The starting design is an 87-residue minibinder with three helices and a short strand. It lays that strand alongside a strand of its target, a nitroreductase family deazaflavin-dependent oxidoreductase from the Terrabacteria group. All structures and effects described here are computed predictions, and no binding was measured.

Target sequence: MTEPFSPEVLDAARREKEVTLITHGRKTGKPRSVTIWISTDGHRIFVRSGGGLGRNWPQNLMARGEAELKLGRRSIKVGPRHVTEPSEARAVSQLVRDKYGANVKPSQPTEPLTQGEQATFELLPSD

Starting binder sequence: HQGLSPQERQYMLQQALYYFRQRMQQRQQEAQQRGGAQVDFGSADRGYVAERLRELARRKGMSMSERDLEALLQVVEEEARREEEAD

Co-folded model of the target and the binder:
């Protein structure tokens, strides 16, 4: 059973506009840094790659199962849950749109998922 | 609104790639001062480029549609992917 994020971390995820995710190259082992948007539904924390699953950081995250999330002045070890259910991925698109504005639109149920929707991850604490 | 003309689209594309390059160069320089993690293009950087393009279109009196903006950002995303693969 995974421990939930603290209320303080959830509040930071709601407030902070940008976060840094540090992953390690699946071949090289070298650290890679990406500055990304972060979303929360009040209980869970989500990130996504607008460029889809073909970008380095989603592949590194999935392969290693662990990353470092820099959220404000916090540094938190996290692991991913890949959001594969289409209705959940679209719900995360709505969270992103609510926080960051009109340029993000959930795909319709009759459409394929967007690249961002395909590369949507819940972050879980990994102690 | 009809959106950007072909000439305006070419201009805005060059500016989009410029904003992308400048943003990533600055972030990489900062990272090298702190031990040198390779910096990749993320959604916050995409948002930065988008906002700079909106500001530019407004300042130049160009009618940039959301479809135009998305197309420009897709080219930036493709360039970012290409640079990651070259690395």
């Amino acid at each position: 059973m995974t421990e939930p994020f603290s209320p303080e971390v959830l509040d930071a995820a709601r407030r902070e506009k940008e976060v840094t995710l540090i992953t390690h190259g699946r071949k090289t082992g070298k650290p890679r840094s990406v500055t990304i948007w972060i979303s929360t539904d009040g209980h869970r924390i989500f990130v996504r790659s607008g460029g889809g699953l073909g970008r380095n950081w989603p592949q590194n995250l999935m392969a290693r199962g662990e990353a470092e999330l820099k959220l404000g002045r916090r540094s938190i070890k996290v692991g991913p849950r890949h959001v594969t259910e289409p209705s959940e991925a679209r719900a995360v698109s709505q969270l992103v749109r609510d926080k960051y504005g009109a340029n993000v639109k959930p795909s319709q149920p009759t459409e394929p998922l967007t690249q961002g929707e395909q590369a949507t991850f819940e972050l879980l604490p990994s102690d | 609104h009809q959106g950007l003309s072909p000439q305006e689209r070419q201009y805005m594309l060059q500016q989009a790639l410029y904003y992308f390059r400048q943003r990533m160069q600055q972030r990489q320089q900062e990272a090298q001062q702190r031990g040198g993690a390779q910096v990749d293009f993320g959604s916050a950087d995409r948002g930065y480029v988008a906002e700079r393009l909106r500001e530019l279109a407004r300042r130049k009196g160009m009618s940039m549609s959301e479809r135009d903006l998305e197309a420009l950002l897709q080219v930036v995303e493709e360039e970012a992917r290409r640079e990651e693969e070259a690395d």

Binder residues Gln38, Asp40, Ser43 and Ala44 form backbone hydrogen bonds along target Pro31, Ser33 and Thr35. Salt bridges surround this pairing: binder Arg23 and Arg27 meet target Glu18, binder Asp40 and Asp87 meet target Arg32, and binder Glu77 and Glu84 meet target Arg55. Each mutant is made from, and compared with, the best binder so far, called the template.

Mutating Asp40 to Glu, in the binder's strand, is predicted to leave the hold on the target looser than the template's. Glu40 keeps the salt bridge to target Arg32 and the backbone bond to target Ser33, and adds packing against target Arg32 and Val34 and a hydrogen bond to target Asn56. Binder Glu84 meanwhile stops packing against target Arg55 and bonding to the backbone of target Asn56. This exchange does not clearly explain the loss, and Asp40 stays.

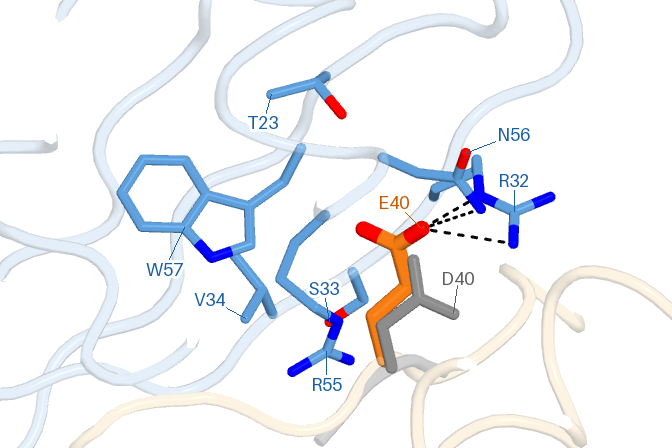
Asp40 to Glu, with the old side chain in gray, the new one in orange, and target residues including Arg32, Ser33, Val34 and Asn56 in blue. These views use one predicted model apiece and draw its polar contacts as dashes; some don't hold up in repeat predictions, and the text doesn't count them.

In terms of predicted binding, Glu84 to Tyr, in the C-terminal loop, is a step backward from the template. The glutamate pairs with target Arg55 and bonds to the backbone of target Asn56, whereas tyrosine offers only a backbone hydrogen bond to target Arg32. Binder Arg27 and Glu77 also lose their salt bridges, although new contacts form along the target strand. An acid probably helps to seat this end of the binder beside target Arg55, and Glu84 is retained.

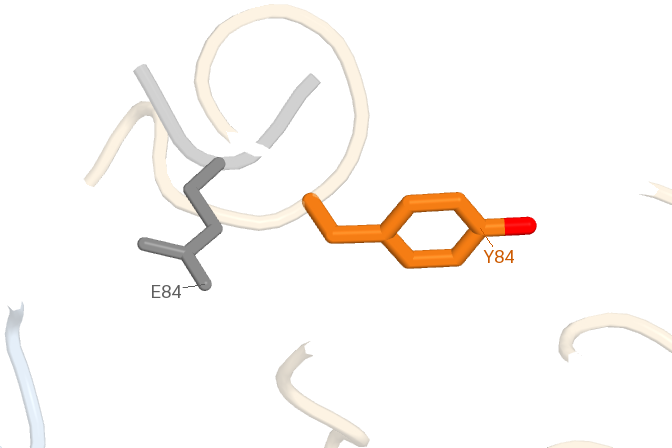
Glu84 to Tyr, with the old binder laid onto the new pose and no target residue near enough to draw.

As a result of Phe41 to Asp and Ala44 to Tyr, predicted affinity decreases sharply. In the template, the backbone of loop residue Phe41 bonds to target Arg55, and Ala44 in helix 2 nestles against target Glu18, Thr35 and Ile36. The mutant cannot be placed reliably on the target, so its contacts are unknown, and it is dropped. Tyrosine may be too large for the space alanine occupies, but either mutation could be responsible.

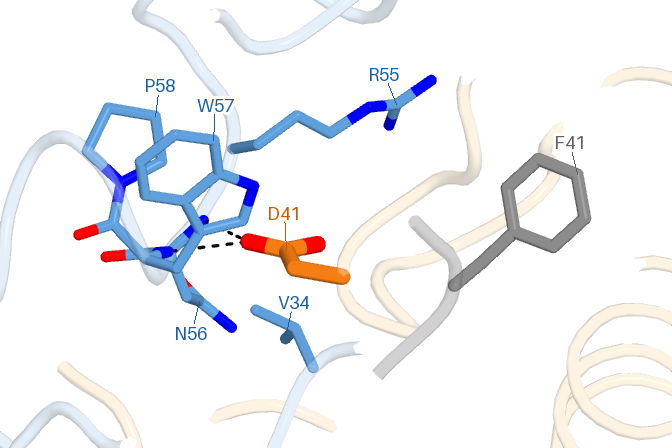
Phe41 to Asp, with target Val34, Arg55, Asn56, Trp57 and Pro58.

When Val39 to Gln plus Glu77 to Ser is set against the template, the advantage in computed binding goes to the template. Strand position 39 only grazes target Ser33 with either side chain. In helix 3, serine gives up the salt bridge to target Arg55, and elsewhere binder Arg27 and Glu84 lose some contacts. The missing charge pair is a plausible cause, though the two mutations are not separated.

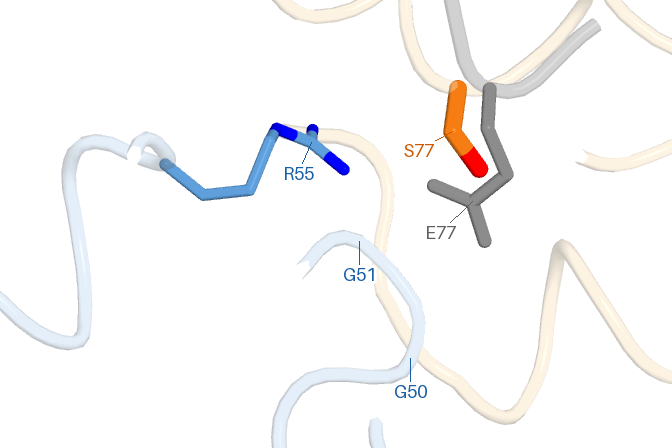
Glu77 to Ser, with target Gly50, Gly51 and Arg55.

Against the template, the Ser43 to Asp mutant wins on predicted affinity. This helix 2 residue still pairs with the backbone of target Thr35 and rests against target Trp37, but its other hydrogen bond moves from the backbone of target Trp37 to that of target Gly50. A short carboxylate is a good acceptor for backbone amides, which may suit it to this target loop. The gain comes despite the loss of some contacts by binder Gln38 and Glu84, and the mutant becomes the template.

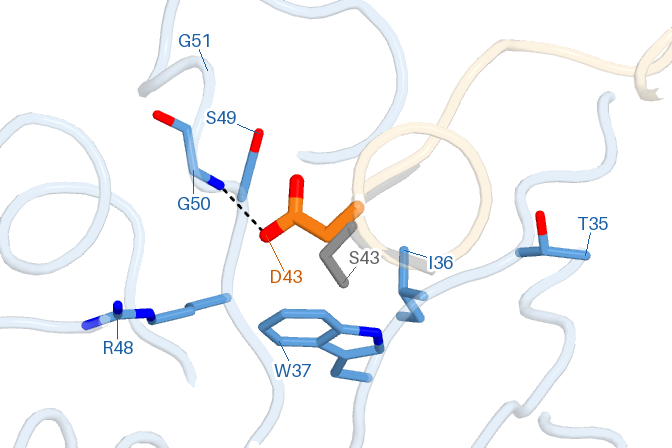
Ser43 to Asp, with target residues including Thr35, Trp37 and Gly50.

Combining Asp43 to Met with Glu84 to Tyr leaves the modelled hold on the target much looser. Methionine keeps the contacts with target Thr35 and Trp37 but lacks the hydrogen bond to target Gly50. Tyrosine again forfeits the salt bridge to target Arg55, which binder Glu85 takes over. Both lost acids may contribute, and the template keeps both.

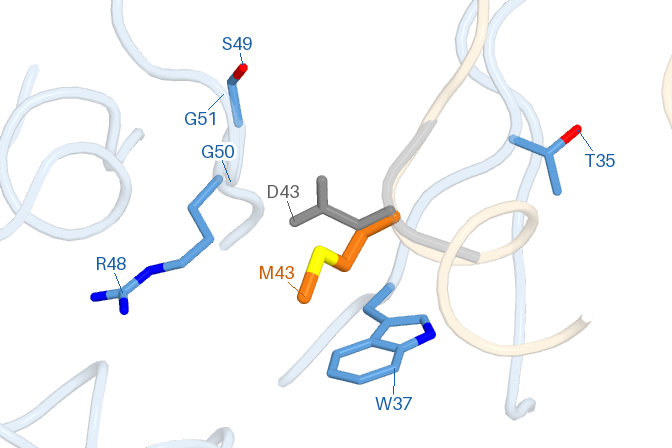
Asp43 to Met, with target residues including Thr35, Trp37 and Gly50.

For predicted binding, Glu77 to Arg is a step back from the template. Glu77 makes no persistent contact in this template's model, while arginine reaches target Gly50 and Gly51 and bonds to the backbone of the former. These added contacts do not explain the loss. A positive charge may be unwelcome near target Arg55, the partner of Glu77 in the starting design, and the mutation is not kept.

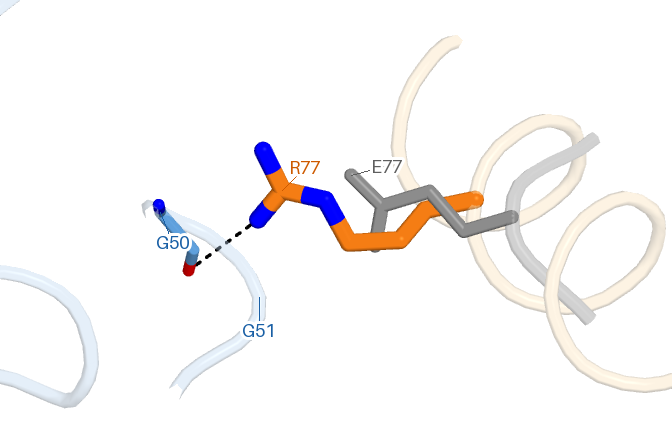
Glu77 to Arg, with target Gly50 and Gly51.

After mutation of Glu66 to Asp, computed affinity holds. Either acid at this helix 3 position just brushes target Asn103, so shortening the side chain while preserving its charge appears to matter little. The template keeps Glu66.

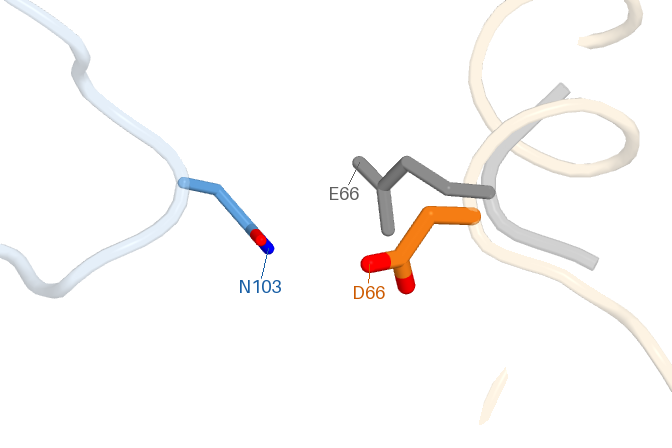
Glu66 to Asp, with target Asn103.

For Gln38 to Val with Asp43 to Arg, the predicted binding advantage lies with the template. Val38 preserves the strand's backbone bonds to target Pro31 and Ser33 and adds packing against target Arg32. Arg43, like methionine, stays against target Trp37 without bonding to target Gly50. Binder Arg23 also loses its salt bridge, and binder Ala44 its contact with target Ile36. The result fits a preference for aspartate at position 43, although valine's share is unknown.

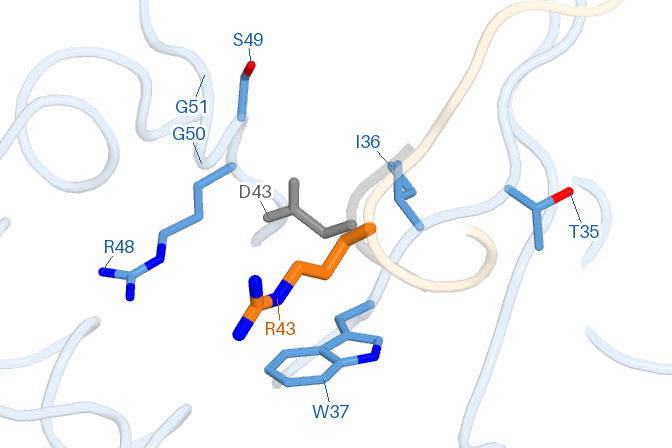
Asp43 to Arg, with target residues including Thr35, Trp37, Arg48 and Gly50.

Against the template, the mutant carrying Glu66 to Arg and Glu84 to Lys loses on expected affinity. Position 66, previously in glancing contact with target Asn103, now puts a positive charge near target Lys105. Position 84 trades its salt bridge to target Arg55 for a positive charge near target Arg32. Repulsion at one or both sites is the likely cost, and neither mutation is kept.

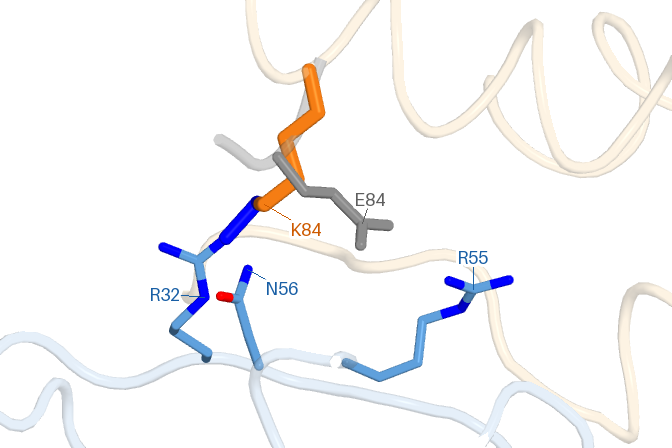
Glu84 to Lys, with target Arg32, Arg55 and Asn56.

Together, Gly36 to Ile and Tyr48 to Arg leave the predicted hold on the target tighter. Neither original residue makes a lasting contact. Binder Ile36, in the loop before the strand, now lies against target Ile22, Pro31 and Arg32, whose aliphatic portions suit a branched hydrophobic side chain. Binder Arg48, in helix 2, forms a salt bridge with target Glu18, while binder Arg23 loses its own. Either mutation or both may supply the gain, and both enter the template.

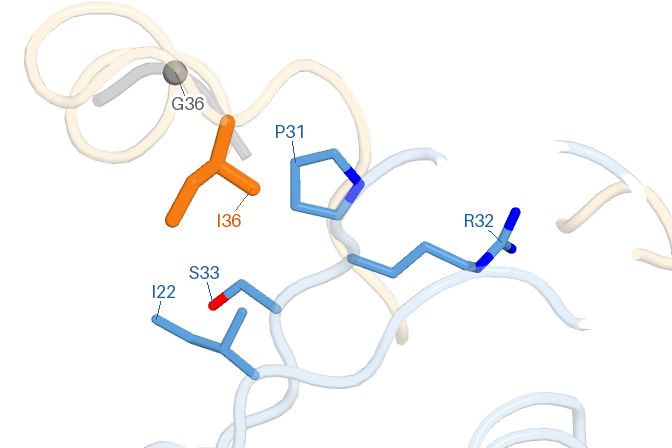
Gly36 to Ile, with target Ile22, Pro31, Arg32 and Ser33.

In terms of modelled binding, Ile36 to Lys with Arg48 to Leu is a step backward. Lysine does not settle on the patch around target Ile22 and Pro31, and leucine cannot form a charge pair with target Glu18. Binder Arg23 regains its bridge to that glutamate, apparently without making up the difference. The mutant removes both new interactions at once, so it cannot show which matters more, and it is discarded.

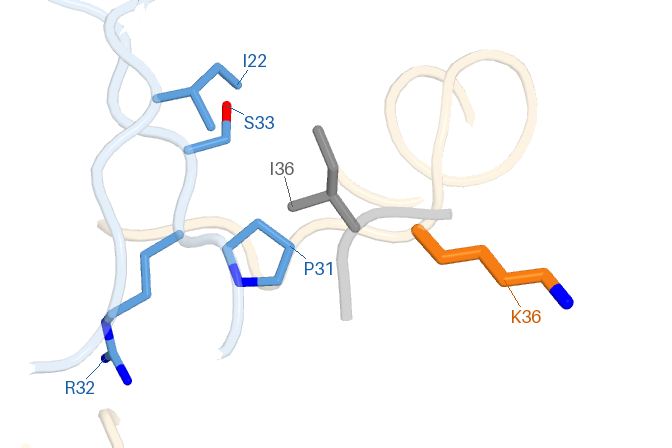
Ile36 to Lys, with target Ile22, Pro31, Arg32 and Ser33.

As a result of Arg23 to Ser and Asp87 to Ile, predicted affinity decreases. Arg23 in helix 1 is by now only marginally in contact with target Glu18 and Thr35, and serine makes no stable contact. The terminal Asp87, however, packs against target Gly25 and Thr28 and hydrogen-bonds to target Arg26, Lys27, Thr28 and Asn56, whereas isoleucine has only a backbone bond to target Lys27. Loss of this polar network seems the likelier cause, and the template stands.

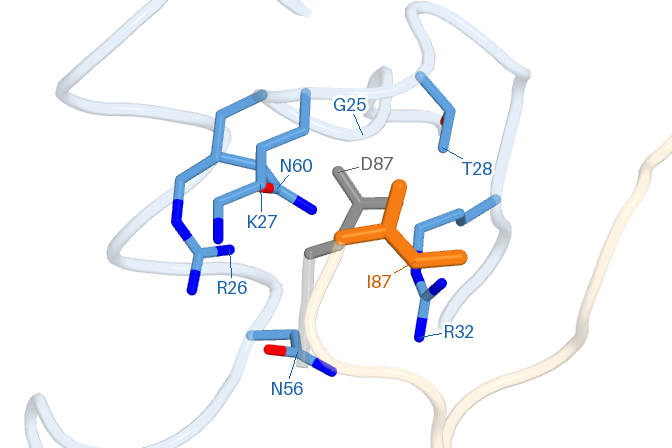
Asp87 to Ile, with target residues including Gly25, Arg26, Lys27, Thr28 and Asn56.

Comparing Ala44 to Gly plus Ala86 to Thr with the template gives a tie in computed binding. Glycine keeps the backbone bond to target Thr35 but gives up alanine's packing, and binder Phe41 loses its bond to target Arg55. Position 86, in the C-terminal loop, only skims target Asn56 in either form. The methyl group of Ala44 thus appears dispensable, but neither mutation is adopted.

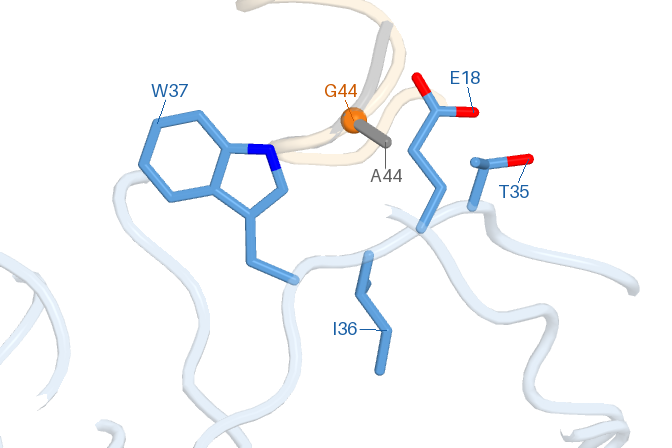
Ala44 to Gly, with target Glu18, Thr35, Ile36 and Trp37.

Against the template, the Arg67 to Glu mutant ties on predicted affinity. Neither side chain at this helix 3 position engages the target consistently, which probably explains why even a charge reversal is tolerated. Arg67 remains.

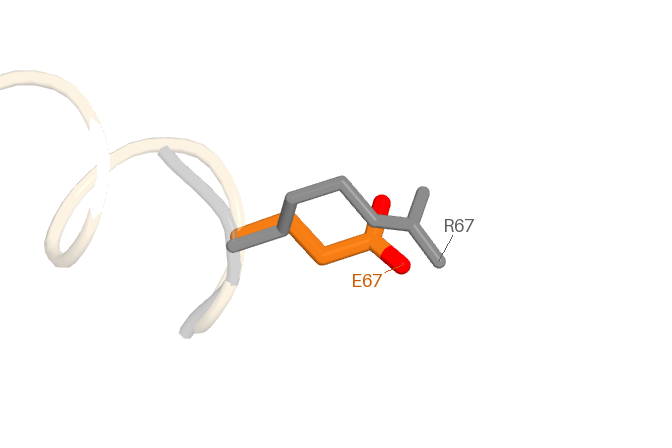
Arg67 to Glu, with no target residue close enough to be drawn.

Ile36 to Gly combined with Ala44 to Lys leaves the predicted hold far looser than the template's. Glycine abandons the patch on target Ile22, Pro31 and Arg32. Lys44 keeps the backbone bond to target Thr35 and gains a salt bridge to target Glu18, but no longer touches target Ile36. Binder Arg27 and Asp40 also lose their packing against target Val34. A long side chain at position 44 may disturb the fit along the target strand, compounding the loss of the binder's isoleucine, and the mutant is set aside.

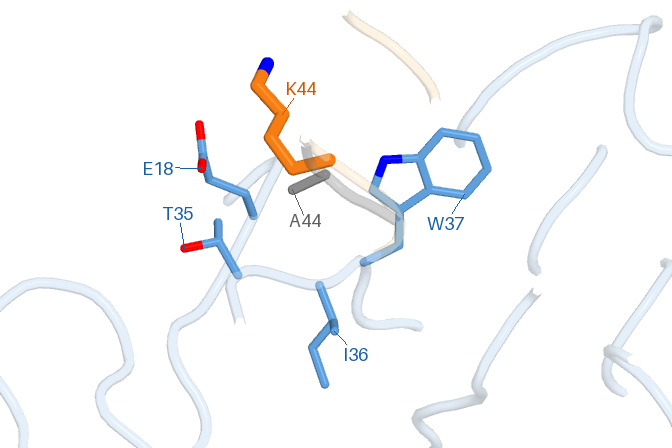
Ala44 to Lys, with target Glu18, Thr35, Ile36 and Trp37.

In terms of predicted binding, Phe41 to Tyr with Ala86 to Glu is neither a gain nor a loss. Position 41 bonds to target Arg55 through its backbone, which either aromatic residue can do. Glu86 merely grazes target Arg26 and Asn56, much as alanine grazes the latter. The template is unchanged.

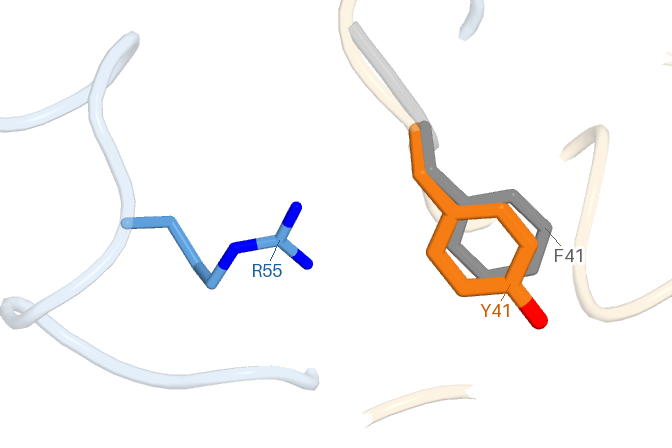
Phe41 to Tyr, with target Arg55.

The best design overall carries Ser43 to Asp, Gly36 to Ile and Tyr48 to Arg. It is predicted to bind far better than the starting design, and its interface is modelled with confidence.

Final binder sequence: HQGLSPQERQYMLQQALYYFRQRMQQRQQEAQQRGIAQVDFGDADRGRVAERLRELARRKGMSMSERDLEALLQVVEEEARREEEAD

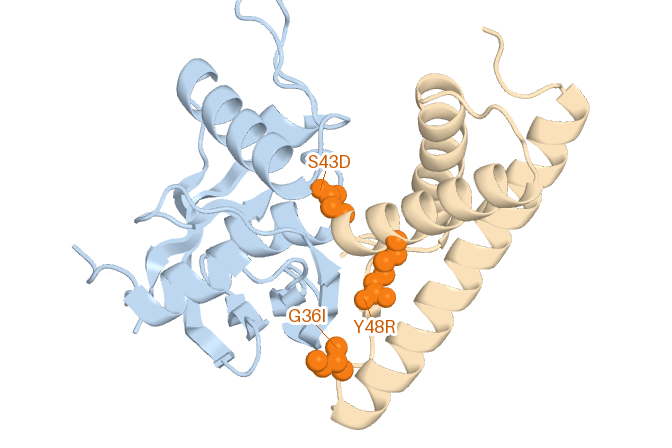
The whole final complex, with the target in pale blue, the binder in pale orange, and side chains that differ from the start as orange spheres.

The predictions favor a binder that pairs its backbone with target Ser33 and Thr35, here through positions 38, 40 and 44, and surrounds that pairing with complementary side chains. Aspartate is preferred to glutamate at binder position 40, beside target Arg32, and is the best residue tried at position 43, where it reaches the backbone of target Gly50. A hydrophobic isoleucine at position 36, covering target Ile22 and Pro31, and an arginine at position 48, facing target Glu18, are favored as a pair. Glutamates at positions 77 and 84 suit target Arg55. Evidence from double mutants also points to a small residue at position 44 and an aspartate at position 87, against target residues 25 to 28.

The predictions disfavor removing these acids, placing positive charges near target Arg32, Arg55 or Lys105 and, probably, adding bulk at binder position 44. Conservative mutations at binder positions 41 and 66, and those tried at 67 and 86, make little computed difference. Extra contacts alone are a poor guide, since several mutants gain them and are still predicted to bind less well.